The target is an anti-sigma factor antagonist from Actinokineospora auranticolor. The binding site runs along a β-strand near its N-terminus and takes in part of the neighboring strand and a nearby helix.

Target sequence: MTNPLTITTGFGVHGDLIQAEGEIDLATAGELRDALDAVFATDHSSATVVVDLTGVTFMDSAGLSVLLRAAKRAKATGRQLTVAAIPAGPVRRVLDLSGLGTIFPVVDEPGTAPL

The binder is a nanobody (VHH), which starts as: QVQLQESGGGLVAAGGSLRLSCAASGNTSRIRETGWYRQAPGKERELVASINTEGKTYYADSVKGRFTISRDNAKNTVYLAMASLKPEDTAVYYCAASNMYSRNGRPLRESTYAYWGQGTQVTVSS

All structures and binding outcomes here come from computer models, not from measurements. Residues are numbered sequentially along each chain, without an antibody numbering scheme.

In the starting model, the nanobody's CDR3 loop lies alongside the target strand, with binder Asn99, Tyr101 and Arg103 making backbone-to-backbone hydrogen bonds to target Phe11, Thr9 and Ile7, respectively. From CDR1, Arg30 and Arg32 rest against Phe11. Each variant is built on, and compared with, the best design so far: the current lead.

## Variant 1: R103V

R103V, in CDR3, is predicted to impair binding. Besides pairing with the backbone of target Ile7, the arginine lies against Ile7, Thr9 and Ala35. The valine variant yields no reliable model of the complex, so which contacts survive is unknown. The starting design remains the current lead.

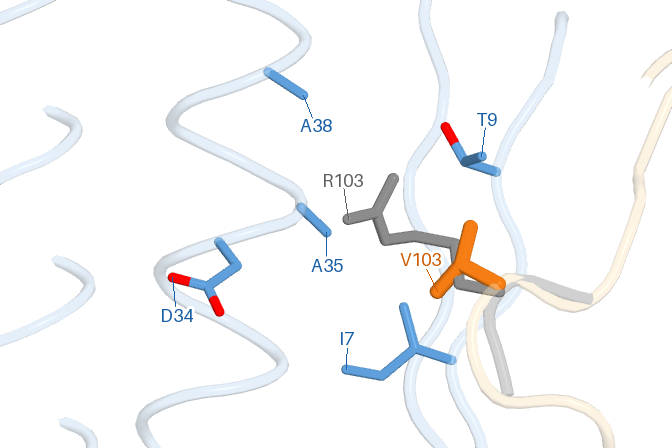
R103V near target Ile7, Thr9 and Ala35, with the old side chain in gray, the new one in orange and target residues in blue. The close-ups each come from a single predicted structure, whose polar contacts are dashed; the discussion ignores those that don't recur across predictions.

## Variant 2: R106F

Further along CDR3, R106F gives a poorer predicted binder. Arg106 hydrogen-bonds to the backbone of target Asn3, which a phenylalanine side chain cannot do. That may account for the loss, although the variant's placement on the target is uncertain. The arginine stays.

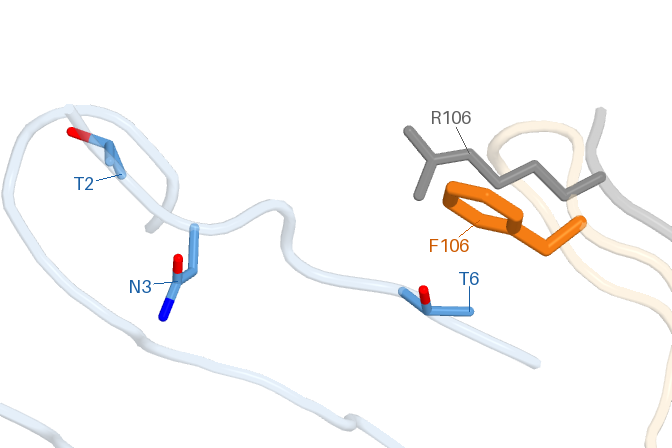
R106F beside target Thr2, Asn3 and Thr6.

## Variant 3: T112K

T112K, late in CDR3, is expected to enhance affinity greatly. The threonine has no consistent contact with the target, whereas the longer lysine reaches the neighboring strand and hydrogen-bonds to target Gln19. Its positive charge probably also suits the nearby target Glu21. Binder Asn104 loses its hydrogen bond to the backbone of target Ile7, apparently an affordable cost. This variant becomes the current lead.

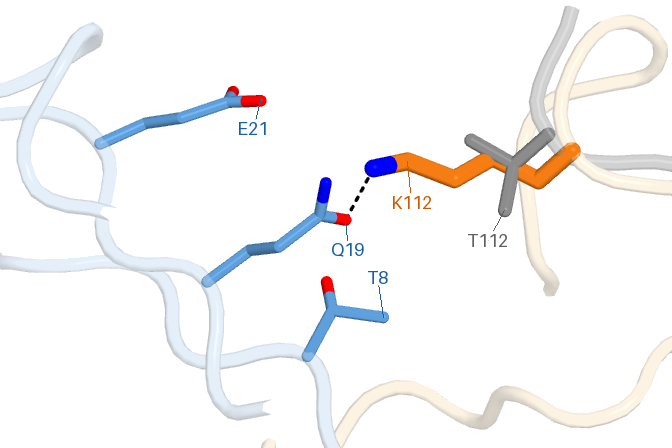
T112K with target Thr8, Gln19 and Glu21.

## Variant 4: M100F

With M100F, predicted binding falls sharply. CDR3's Met100 sits at the center of the site, touching target Thr8 through Phe11 as well as Leu17 and Gln19. No dependable pose emerges for the variant, but a rigid aromatic ring may simply be too bulky for a space that flexible methionine fits. The change is dropped.

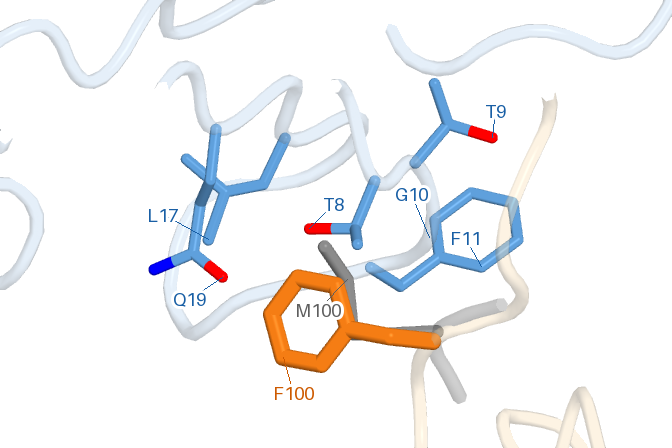
M100F among target Thr8 to Phe11, Leu17 and Gln19.

## Variant 5: N99L

N99L, in CDR3, leaves expected affinity about the same. In the current lead, Asn99 both pairs with the backbone of target Phe11 and nestles against that residue, and leucine does likewise. The amide side chain therefore seems dispensable, but with no gain, Asn99 is kept.

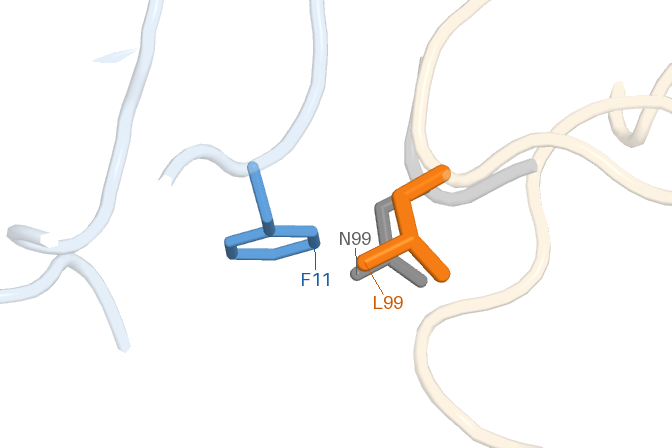
N99L next to target Phe11.

## Variant 6: R103V

Made again, now with Lys112 present, R103V is predicted to impair binding severely. Valine keeps the backbone bond to target Ile7 and still touches Ile7 and Thr9, but falls short of Ala35. Elsewhere, binder Asn104 gains a hydrogen bond to the backbone of target Leu5, while binder Arg106 and Leu108 settle against target Pro4 and Thr8, respectively. In this setting, those additions seem not to make up for the arginine's reach or charge, and Arg103 is retained.

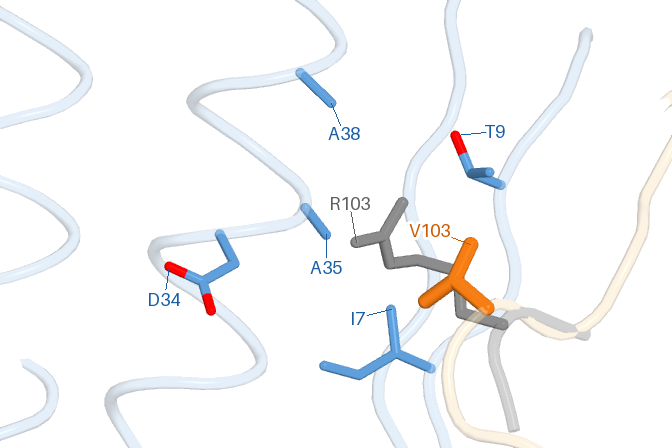
R103V facing target Ile7, Thr9, Asp34, Ala35 and Ala38.

## Variant 7: R32V/N99T/Y101I

The combination R32V/N99T/Y101I, spanning CDR1 and CDR3, is expected to reduce affinity. Val32 still touches target Phe11. Thr99 keeps the backbone pairing with Phe11 but trades close packing for another hydrogen bond to its backbone. Ile101 stays paired with target Thr9 without lying against it as tyrosine does.

Binder Arg30, Arg103 and Asn104 gain hydrogen bonds to the target, while binder Met100 loses contact with Phe11. Lost packing may outweigh the new polar contacts, though no single change can be blamed. None is carried forward.

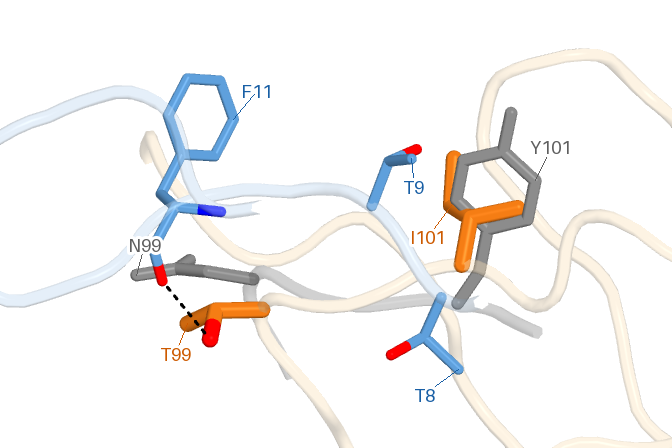
N99T and Y101I along target Thr8, Thr9 and Phe11.

## Variant 8: Y101F

Y101F makes the nanobody a poorer predicted binder. Removing only the hydroxyl preserves the backbone bond to target Thr9, yet the packing against that residue disappears, as it does with isoleucine. The hydroxyl may help position the ring, so far as these contacts tell. Tyr101 remains.

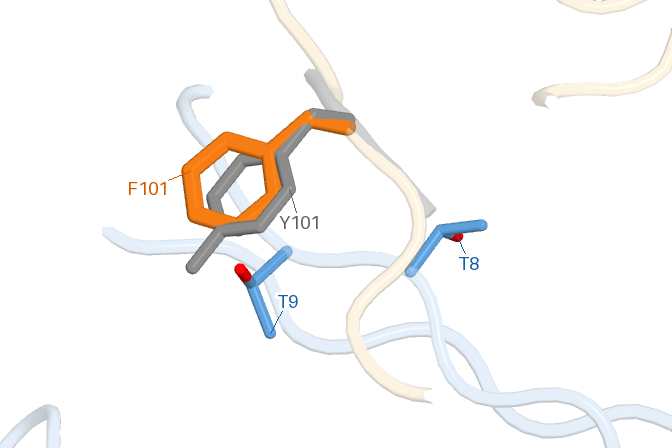
Y101F beside target Thr8 and Thr9.

## Variant 9: N99E

A large drop in affinity is expected from N99E. Glutamate holds the backbone bond to target Phe11 but gives up the packing that asparagine and leucine both provide. A carboxylate is costly to remove from water, which could make it a poor neighbor for this hydrophobic residue. The current lead stands.

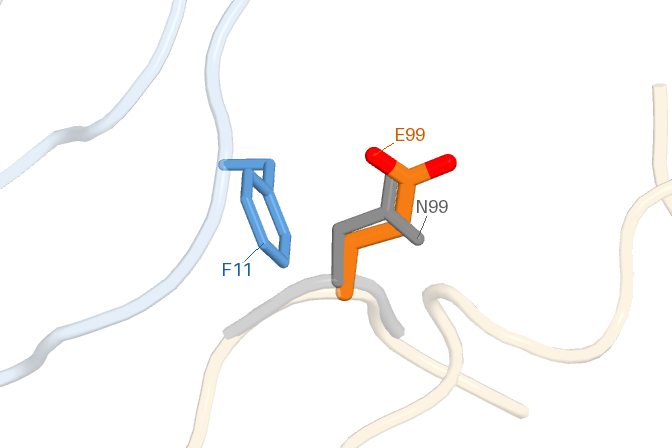
N99E with target Phe11.

## Variant 10: R32E

R32E, a charge reversal in CDR1, is predicted to impair binding strongly. Arg32 leans on target Phe11, and arginine's flat, positive end generally suits an aromatic ring far better than a carboxylate does. This explanation is tentative, since the variant cannot be placed with confidence. Arg32 is kept.

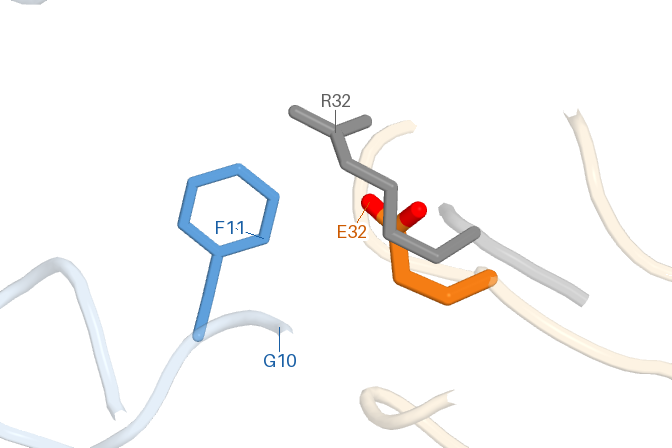
R32E near target Gly10 and Phe11.

## Variant 11: R103H

R103H produces a much poorer predicted binder. Arginine stretches across target Ile7, Thr9 and Ala35, and histidine's compact, polar ring may fit that surface badly. Without a trustworthy model of the new complex, the cause stays open. The change is set aside.

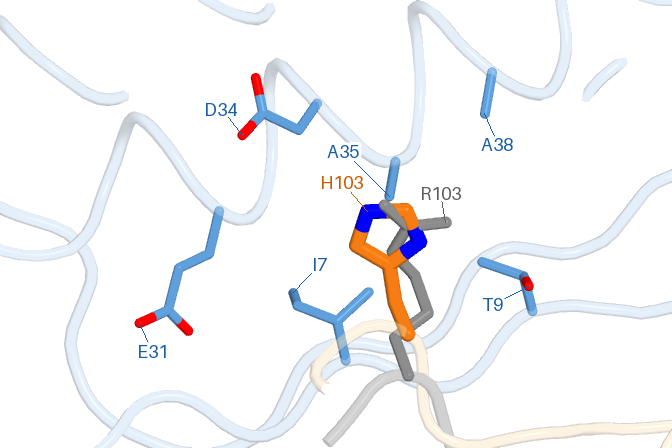
R103H with target Ile7, Thr9, Glu31, Asp34, Ala35 and Ala38.

## Variant 12: R30K/N99D/N104V

Together, R30K/N99D/N104V are expected to reduce affinity substantially. In the current lead, binder Arg30 and Asn99 both contact target Phe11, while Asn104 only grazes target Thr6 and Ile7. The variant has no well-defined binding pose. An acid at position 99 echoes N99E, but either of the other changes could contribute, and all three are discarded.

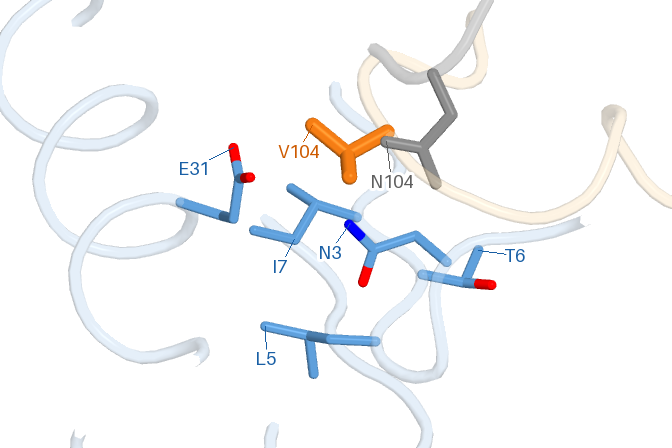
N104V near target Leu5, Thr6, Ile7 and Glu31.

## Variant 13: S102D

S102D, in the middle of CDR3, is predicted to improve binding. Serine brushes target Ile7 and Thr8, and aspartate's contact with these and Thr6 is just as light, so direct contacts explain little. Binder Arg106 does gain a hydrogen bond to target Thr6, suggesting that the aspartate may help arrange the loop. The current lead now carries S102D/T112K.

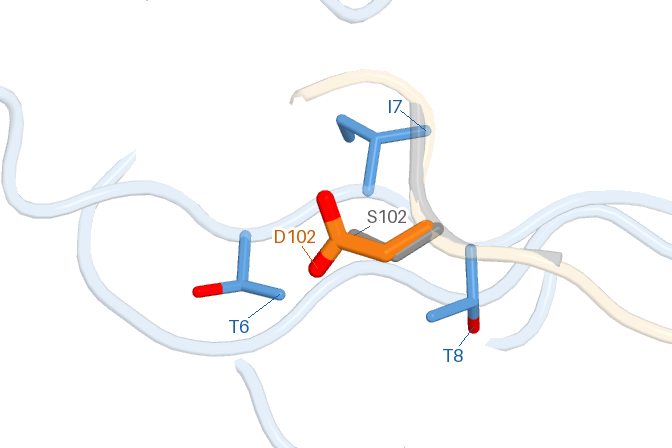
S102D alongside target Thr6, Ile7 and Thr8.

## Variant 14: N99S

Expected affinity declines with N99S. Serine retains both the backbone pairing and the packing with target Phe11, and even adds a hydrogen bond to its backbone. The contacts do not explain this result. Asn99 stays in place.

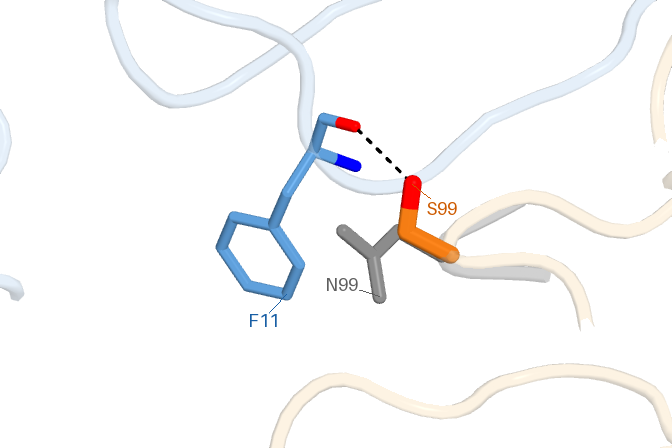
N99S beside target Phe11.

## Variant 15: R109S

The CDR3 change R109S is predicted to impair binding. Arg109 forms a salt bridge with target Glu21, whereas the short, neutral serine makes no lasting contact with the target. Losing that charge pair is the likely cause, and the arginine is retained.

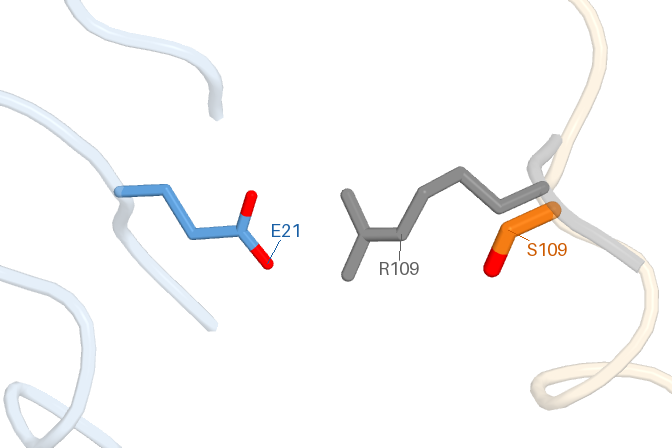
R109S opposite target Glu21.

## Variant 16: M100L/R103V/N104K

M100L/R103V/N104K, all in CDR3, yields a better predicted binder. Leu100 covers target Thr9, Gly10 and Leu17, a smaller patch than methionine does. Val103 keeps the backbone bond to target Ile7 and the packing with Ile7 and Thr9, again missing Ala35. Where Asn104 only skims target Leu5 and Glu31, Lys104 forms a salt bridge with Glu31 on the helix. Binder Arg106 also shifts its hydrogen bond from target Thr6 to the backbone of Leu5, and binder Leu108 comes to rest on target Thr8.

R103V alone is unfavorable in both earlier predictions, so its effect appears to be altered or outweighed here. Perhaps Lys104 restores the positive charge that Arg103 supplied near the helix, but no variant isolates the lysine or the leucine. All three changes are carried forward.

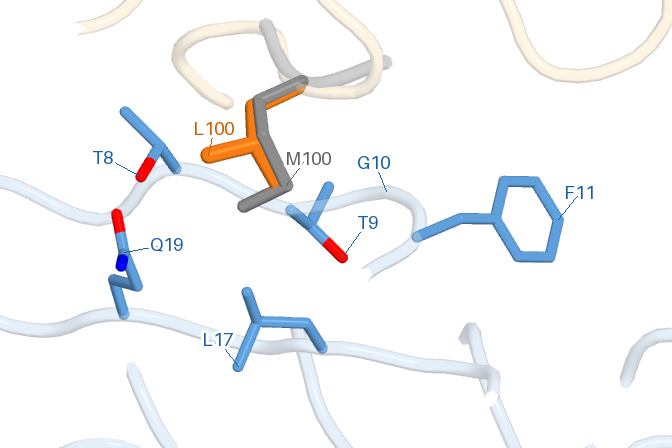
M100L among target Thr8 to Phe11, Leu17 and Gln19.

## The resulting design

The best design overall carries M100L/S102D/R103V/N104K/T112K. It is predicted to bind far better than the starting nanobody, and its interface is modelled with confidence.

Final sequence: QVQLQESGGGLVAAGGSLRLSCAASGNTSRIRETGWYRQAPGKERELVASINTEGKTYYADSVKGRFTISRDNAKNTVYLAMASLKPEDTAVYYCAASNLYDVKGRPLRESKYAYWGQGTQVTVSS

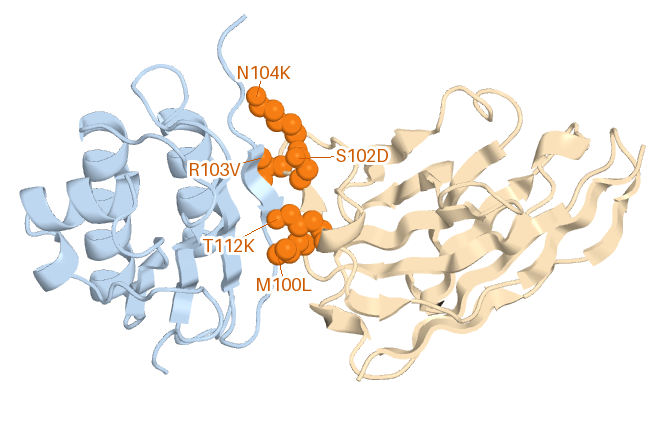
The whole final complex, with the target in pale blue, the binder in pale orange and the side chains that differ from the start as orange spheres.

## What this target wants

The predictions favor a CDR3 that pairs with the target strand through the backbone of binder positions 99, 101 and 103. That pairing persists in several poorer variants, so the side chains around it matter too. Target Phe11 is best served by binder Arg30 and Arg32, with asparagine or leucine at 99. Binder position 100 suits a nonaromatic hydrophobic residue, methionine or leucine, and 101 prefers tyrosine.

The models also favor long, positive side chains near the target's acids. In the final design, binder Arg109 and Lys112 both pair with target Glu21, Lys112 also bonds to Gln19, and Lys104 meets Glu31. Aspartate helps at binder position 102, possibly indirectly. At 103, arginine is preferred unless valine comes with Leu100 and Lys104 on the Asp102 background.

The predictions argue against acids at binder positions 32 and 99, serine at 99 or 109, phenylalanine at 100, 101 or 106, and histidine or an unaccompanied valine at 103.